# Nanobody replacements against a Marispirochaeta WGR domain-containing protein

Target, a WGR domain-containing protein from Marispirochaeta (possibly a single domain of it): MIITFFKEDAKGSFWYYSVHDRQGNLFTEYALTVVWGREPNAGREKVYLYESAREMDRALRSILRKKVSQGYKVLYRFARNKRYIALLQEFDFHAV

Starting nanobody, numbered sequentially along the chain: QVQLVESGGGSVQAGGSLRLSCAASGSISSVFRLAWFRQAPGKGREGVAVISSSARYADAVKGRFTISQDNAKNTLYLQMNSLKPEDTAMYYCAAISRSYETRGYRLEDAVAYWGQGTQVTVSS

Predicted starting complex, target first:
Amino acid sequence: MIITFFKEDAKGSFWYYSVHDRQGNLFTEYALTVVWGREPNAGREKVYLYESAREMDRALRSILRKKVSQGYKVLYRFARNKRYIALLQEFDFHAV
Amino acid sequence: QVQLVESGGGSVQAGGSLRLSCAASGSISSVFRLAWFRQAPGKGREGVAVISSSARYADAVKGRFTISQDNAKNTLYLQMNSLKPEDTAMYYCAAISRSYETRGYRLEDAVAYWGQGTQVTVSS
């Protein structure tokens, strides 16, 4: 799963914020990575580790709700897993 | 104020066993996942095993090493069986942050606190 947001600031510059999951981490199979900066999928990176899929999905919903409330629009999204497809459908995103 | 103290290292013949211990302060063991890393001569530190809701292992040690934890005593263990010369390394206890900034997705970027290390030497 990946979703990339963008927002234009008051100076007319764009900010990008991506959320994706990674597989095969030694610490857990339940990890979200966020990437933010001035270009899509580039910039600073932070990893969040969870104990379960339920904990991770709760955190993902919180991130998505926050980005929507902050006025971010969706540049693109991709989900193969039915659980992520259903989770993303819970939101009314403002797409390009 | 945060303390991780390893013990149980030593020298052993190939095929032998050792048990490592890590004493953690009470506040650290209740907040952090605990893990074992190792560093072989001339190499970087690599993850060996982690314990949280379940135990997870690096491929090189699966089936030979067992991580366990005694929450009542705030002690982390690594039981190392069927030891090989390539297991020779300094072994570190590590406290794993719940979130961390990273570059290149390195596992060591997740470590908030390291122990001093204990040497394991496996001779052929």

All structures and binding changes described here are computed predictions rather than measurements.

## Mutant 1: I96L, L107E

Tested in silico, I to L at position 96 with L to E at position 107 looks like a downgrade. In the binder's CDR3, L96 still rests on target F27. E107 keeps its F27 contact, gains one with target N25, and trades packing on target L26 for a hydrogen bond to its backbone. Binder A110 leaves F27, so looser packing around that ring may contribute.

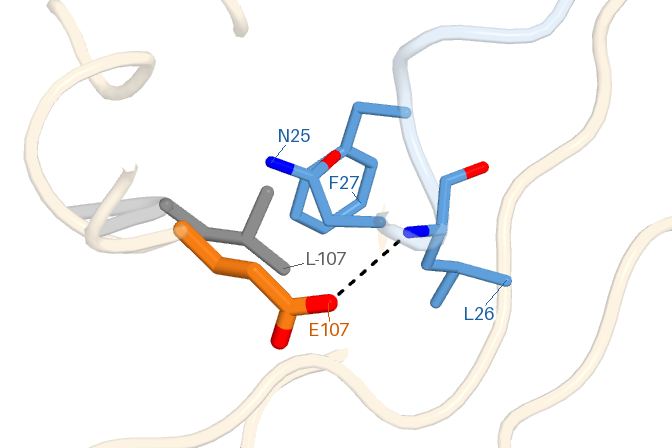
L to E at position 107 beside target N25, L26 and F27, with the old side chain gray, the new one orange and target residues blue. Only one of the repeated predictions is pictured each time, with dashes for its possible hydrogen bonds; the text goes by what most predictions agree on, which may be fewer bonds.

## Mutant 2: I96L, Y100F

The predicted effect of I to L at position 96 with Y to F at position 100 is strongly negative. In CDR3, F100 preserves the tyrosine's contacts with target V47 and L49. However, binder L96 and A110 both lose target F27, and L107 loses target L26. Both mutants so far contain L96, suggesting that isoleucine's branching fits here better.

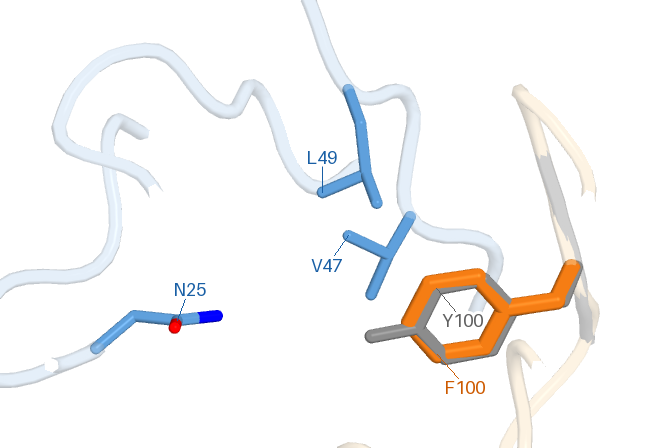
Y to F at position 100, with target N25, V47 and L49.

## Mutant 3: I28L, Y100F

I to L at position 28 with Y to F at position 100 pushes predicted binding upward, and both enter the working design. Neither residue at CDR1 position 28 steadily touches the target. F100 keeps the backbone hydrogen bond to target V47 and the packing on V47 and L49, nonpolar partners that need no hydroxyl.

Binder F32 now settles against target T28, L49 and Y50, although hydrogen bonds from binder R33 and Y105 to target Y50 and E45, respectively, disappear. The added packing may explain the gain, but neither replacement is isolated.

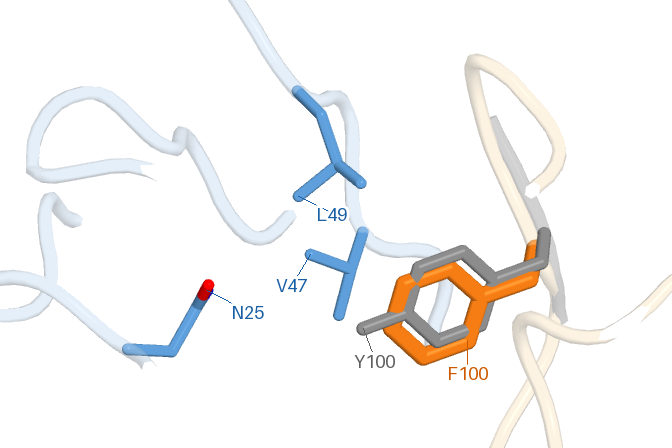
Y to F at position 100, with target N25, V47 and L49.

## Mutant 4: R33F, S97I, F100G

In silico, R to F at position 33, S to I at position 97 and F to G at position 100 look like a major downgrade. No reliable complex emerges, so explanations are tentative. Binder F33 cannot reproduce the CDR1 salt bridge to target E51, and G100 has no side chain to cover target V47 and L49. The original S97 only grazes L49.

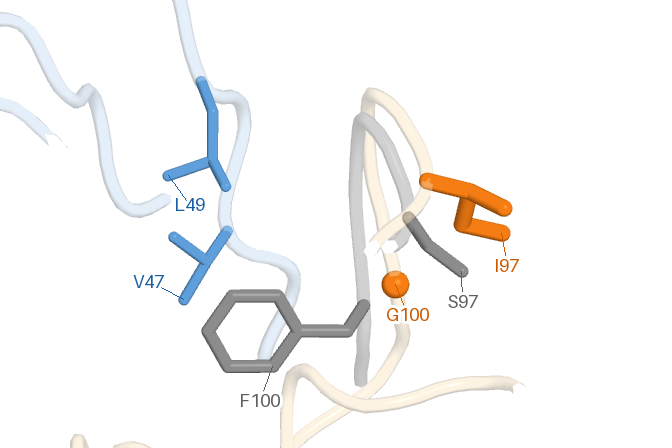
F to G at position 100 and S to I at position 97, with target V47 and L49.

## Mutant 5: S99D, Y105R, A110L

The computed effect of S to D at position 99, Y to R at position 105 and A to L at position 110 is strongly negative. The binding mode becomes uncertain. Originally, these CDR3 residues pack on target Y48 (S99), R22, N25 and V47 (Y105), and F27 (A110). Arginine may be repelled by R22, while leucine may crowd F27.

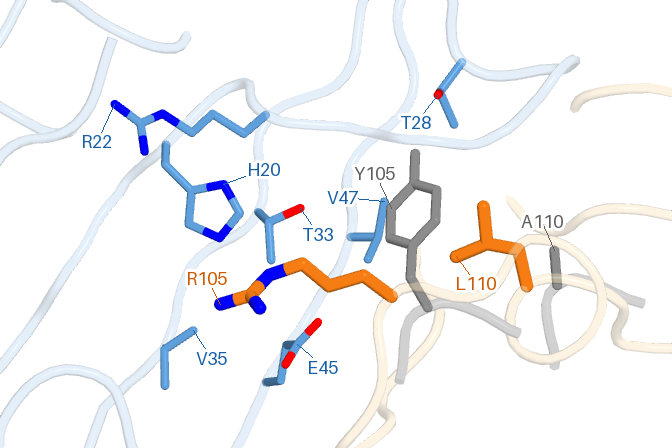
Y to R at position 105 and A to L at position 110, with target residues including R22, T28 and V47.

## Mutant 6: T102H, Y105E

T to H at position 102 with Y to E at position 105 drives predicted binding sharply downward. Binder H102 packs on target E45 and V47 but lacks threonine's backbone hydrogen bond to E45. E105 forms a salt bridge with target R22, giving up the ring's packing and its hydrogen bond to target N25. The charge pair apparently cannot offset these losses.

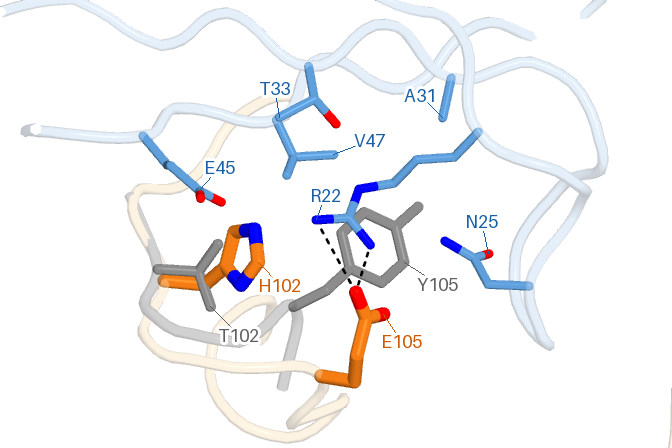
Y to E at position 105 and T to H at position 102, with target residues including R22, E45 and V47.

## Mutant 7: R33D, R103K, Y105P

Checked in silico, R to D at position 33, R to K at position 103 and Y to P at position 105 look much worse. The model cannot place this mutant confidently. Binder D33 would bring a like charge to target E51, and proline removes the aromatic ring while constraining CDR3. Binder R103 has no stable contact to lose.

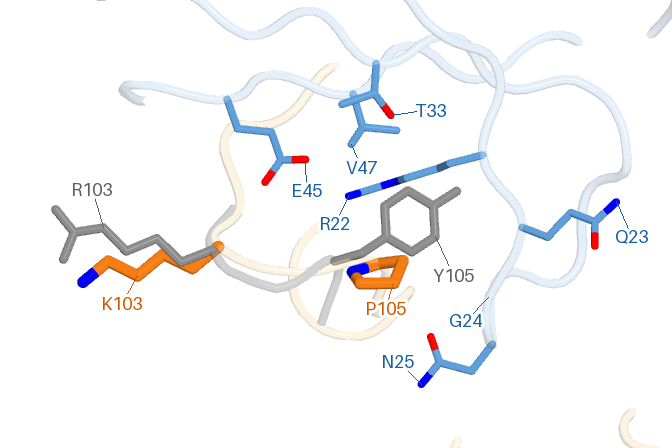
Y to P at position 105 and R to K at position 103, with target residues including R22, N25 and V47.

## Mutant 8: Y57A, S99K

The effect of Y to A at position 57 with S to K at position 99 on predicted binding is strongly negative. No dependable pose is found. In the working design, CDR2 residue Y57 only brushes target L26, while S99 lies against target Y48. Lysine may be too long there, or Y57 may support the binder's own structure.

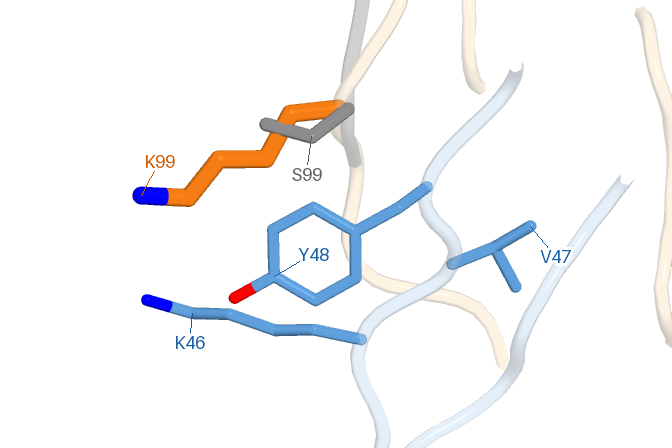
S to K at position 99, with target K46, V47 and Y48.

## Mutant 9: R98K, T102N, Y105G

R to K at position 98, T to N at position 102 and Y to G at position 105 move predicted binding downward. Binder K98 retains the backbone hydrogen bond to target L49. N102 retains that to target E45, adding another hydrogen bond and packing on target V47. G105 loses all the tyrosine's steady contacts, making the missing ring the likeliest cost.

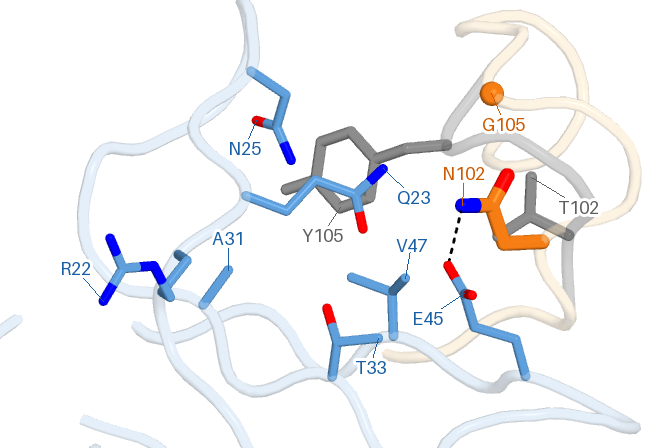
T to N at position 102 and Y to G at position 105, with target residues including R22, E45 and V47.

## Mutant 10: F32R, R33N, T102H

In silico, F to R at position 32, R to N at position 33 and T to H at position 102 look like a severe downgrade. The pose is unresolved. CDR1 gives up both the ring that covers target T28, L49, Y50 and E51 and the charge that pairs with E51. Histidine may again disturb backbone pairing with target E45.

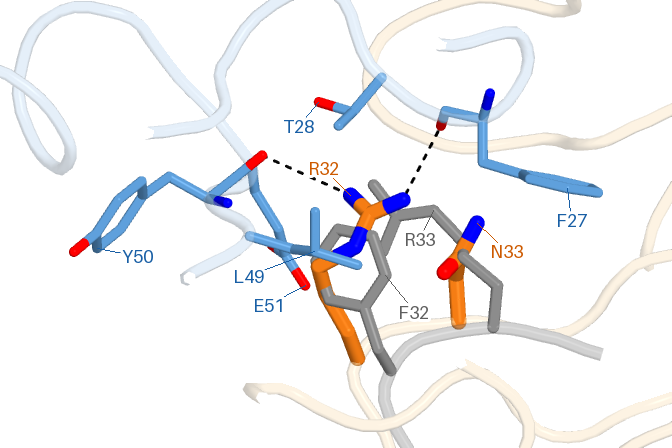
F to R at position 32 and R to N at position 33, with target F27, T28, L49, Y50 and E51.

## Mutant 11: F100T, E101W, G104D

The modelled effect of F to T at position 100, E to W at position 101 and G to D at position 104 is strongly negative. The complex is too uncertain to assign contacts. Threonine offers less surface to target V47 and L49, tryptophan cannot salt-bridge to target R44, and aspartate adds negative charge where glycine skims target E45.

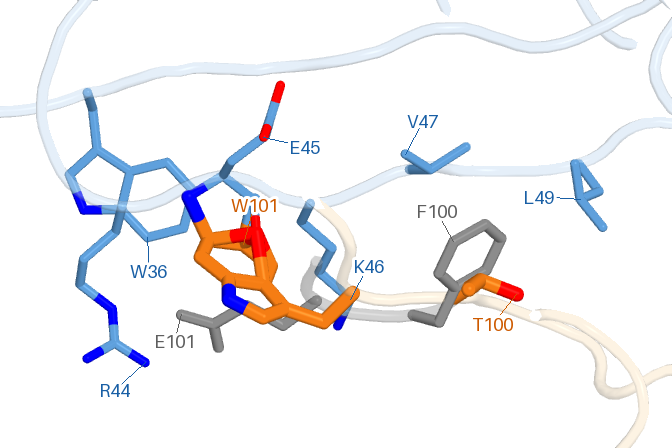
E to W at position 101 and F to T at position 100, with target residues including R44, V47 and L49.

## Mutant 12: R56N, L107W

R to N at position 56 with L to W at position 107 sends predicted binding far downward. CDR2 residue R56 hydrogen-bonds to the backbone of target N25 and L26, packs on L26 and T28, and salt-bridges to E29. The shorter, neutral asparagine hardly reaches this loop, a plausible cause of the drop. Binder W107 keeps target F27 but loses N25, and Y105 loses its hydrogen bond to N25.

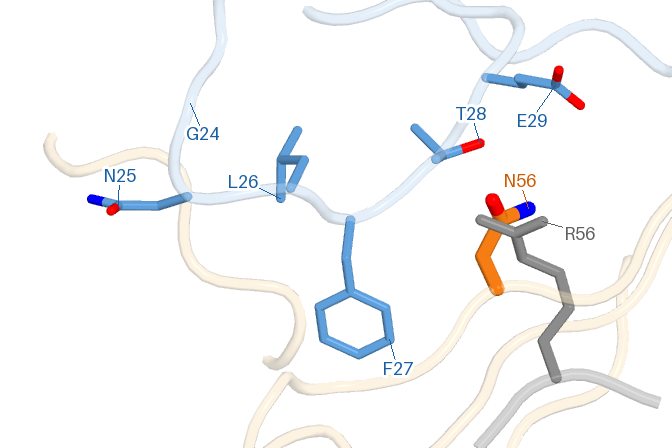
R to N at position 56, with the target loop from G24 to E29.

## Mutant 13: Y57S, R98L, Y105F

Tested in silico, Y to S at position 57, R to L at position 98 and Y to F at position 105 look like a downgrade. Binder S57 still grazes target L26, and L98 keeps the backbone bond to target L49. F105 preserves the ring's packing but cannot hydrogen-bond to target N25. These modest changes leave the cause unclear.

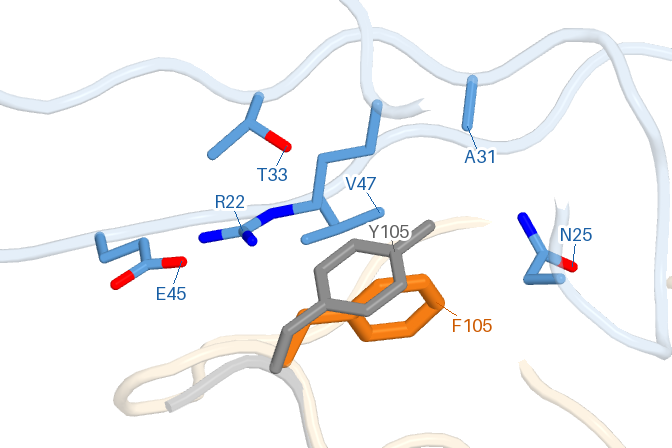
Y to F at position 105, with target residues including R22, N25 and V47.

## Mutant 14: F32Y, F100Y, Y105F

The predicted effect of F to Y at position 32, F to Y at position 100 and Y to F at position 105 is negative. Binder Y32 loses all steady contact with target T28, L49, Y50 and E51, perhaps because its hydroxyl fits poorly. Y100 keeps phenylalanine's contacts, while F105 retains only target R22. The lost CDR1 packing is a plausible cost.

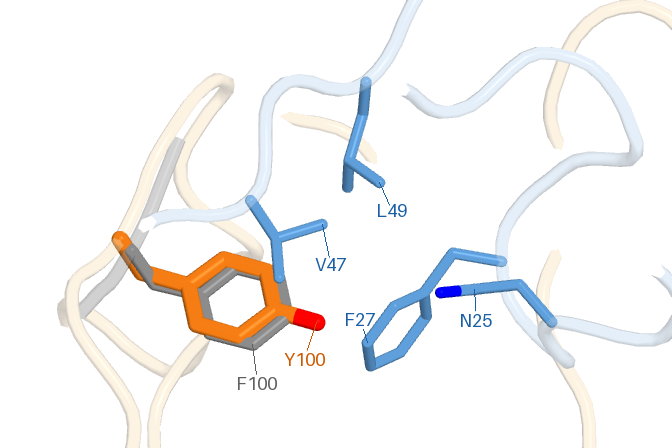
F to Y at position 100, with target N25, F27, V47 and L49.

## Mutant 15: V50P, G104R

V to P at position 50 with G to R at position 104 leaves predicted binding essentially level, and neither is retained. In CDR2, proline packs on target L26 and F27 as valine does, consistent with a site suited to compact nonpolar residues. Binder R104 makes no lasting contact, while R33 gains a hydrogen bond to the F27 backbone.

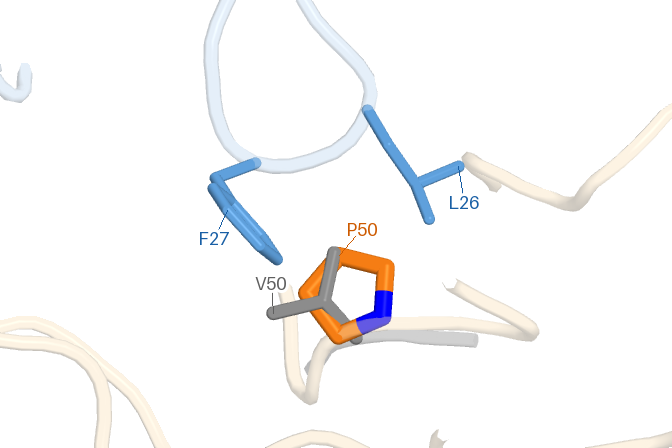
V to P at position 50, with target L26 and F27.

## Mutant 16: R33K, I96V

In silico, R to K at position 33 with I to V at position 96 looks like a large downgrade. Binder K33 keeps the salt bridge to target E51, though not arginine's packing, and V96 still touches target F27. Binder F32, however, loses target T28, L49 and Y50. Preserving charge and nonpolar character is apparently insufficient to keep that ring seated.

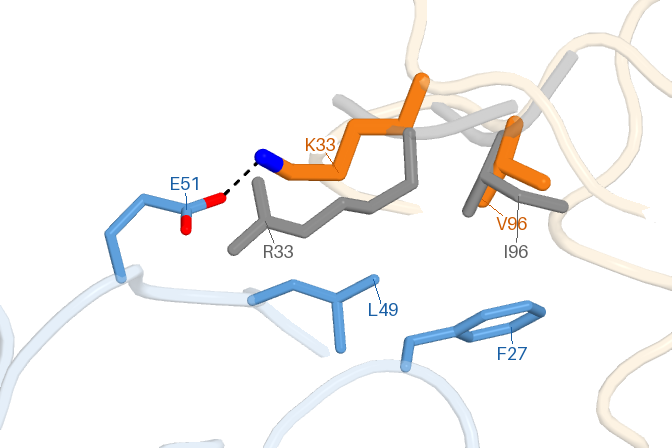
R to K at position 33 and I to V at position 96, with target F27, L49 and E51.

## Mutant 17: F100L, R103N, L107Y

The computed effect of F to L at position 100, R to N at position 103 and L to Y at position 107 is strongly negative. No trustworthy pose remains. Leucine may cover target V47 and L49 less well than a ring, and tyrosine may be too bulky beside target N25 and F27. Binder R103 has no regular target partner.

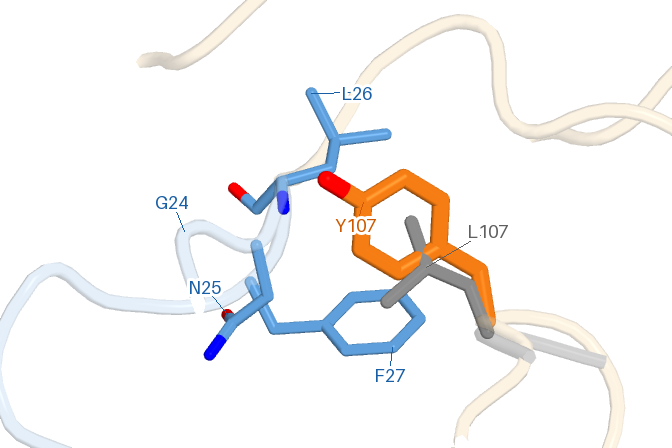
L to Y at position 107, with target G24, N25, L26 and F27.

## Mutant 18: R98Y, G104I, Y105Q

R to Y at position 98, G to I at position 104 and Y to Q at position 105 push predicted binding steeply downward. Binder Y98 keeps the backbone bond to target L49, and I104 finds no stable partner. Q105 only brushes the target, surrendering the packing on R22, N25 and V47. This again suggests that position 105 needs a ring.

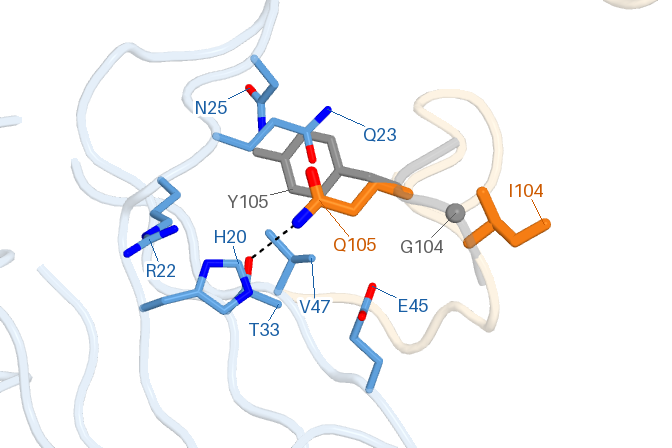
Y to Q at position 105 and G to I at position 104, with target residues including R22, N25 and V47.

## Mutant 19: A55G, Y105F, L107E

Checked in silico, A to G at position 55, Y to F at position 105 and L to E at position 107 look like an upgrade, and all enter the working design. CDR2 position 55 makes no steady contact before or after. F105 keeps its packing on target N25 and V47, exchanges R22 for Q23, and loses the hydrogen bond to N25. E107 gives up N25 but stays on target F27 and hydrogen-bonds to the L26 backbone.

Binder R33 gains a hydrogen bond to the F27 backbone, R56 packs on F27, and E101 packs on target K46. A closer grip on the F27 loop may explain the gain. F105 and E107 also occur in mutants that fare worse, so their value may depend on context.

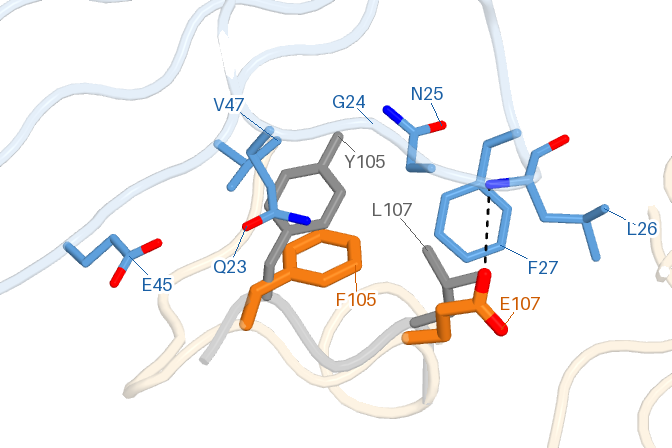
Y to F at position 105 and L to E at position 107, with target residues including Q23, N25, L26, F27 and V47.

## Final design

Mutant 19 is the best design overall, with a confidently modelled interface and predicted binding far above that of the start. It carries the replacements from mutants 3 and 19.

Final sequence: QVQLVESGGGSVQAGGSLRLSCAASGSLSSVFRLAWFRQAPGKGREGVAVISSSGRYADAVKGRFTISQDNAKNTLYLQMNSLKPEDTAMYYCAAISRSFETRGFREEDAVAYWGQGTQVTVSS

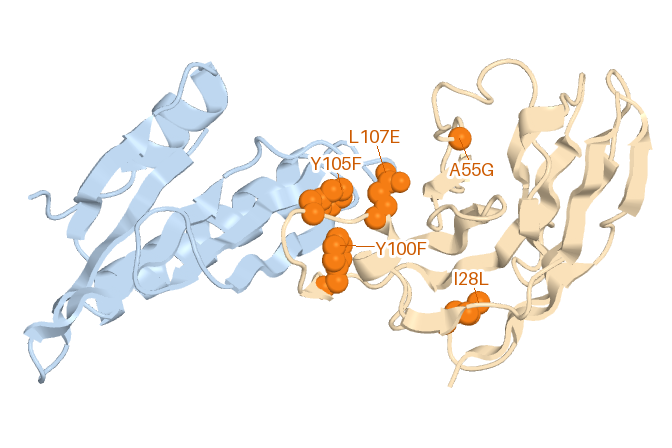
The final complex, with the target pale blue, the binder pale orange and side chains that differ from the start as orange spheres.

## What the target wants

The predictions favor a binder that surrounds target F27 and pairs with the strand from E45 to L49. Binder F32, F37, V50, I96 and A110 supply nonpolar packing around F27, while R33, R56 and E107 hydrogen-bond to the backbone of its loop. F32 also covers target L49 and Y50.

Along the strand, binder positions 98, 100 and 102 form backbone hydrogen bonds with target L49, V47 and E45. The favored side chains are aromatic at 100 and 105, both against V47, and small at 99, against target Y48. Binder R33 and E101 complement the charges of target E51 and R44.

The predictions disfavor mutants that remove the rings at binder positions 32, 100 or 105, replace R33, R56 or I96 even conservatively, or place charge at 99, histidine at 102 or a large aromatic at 107. Because every mutant combines replacements, these single-position preferences remain inferences.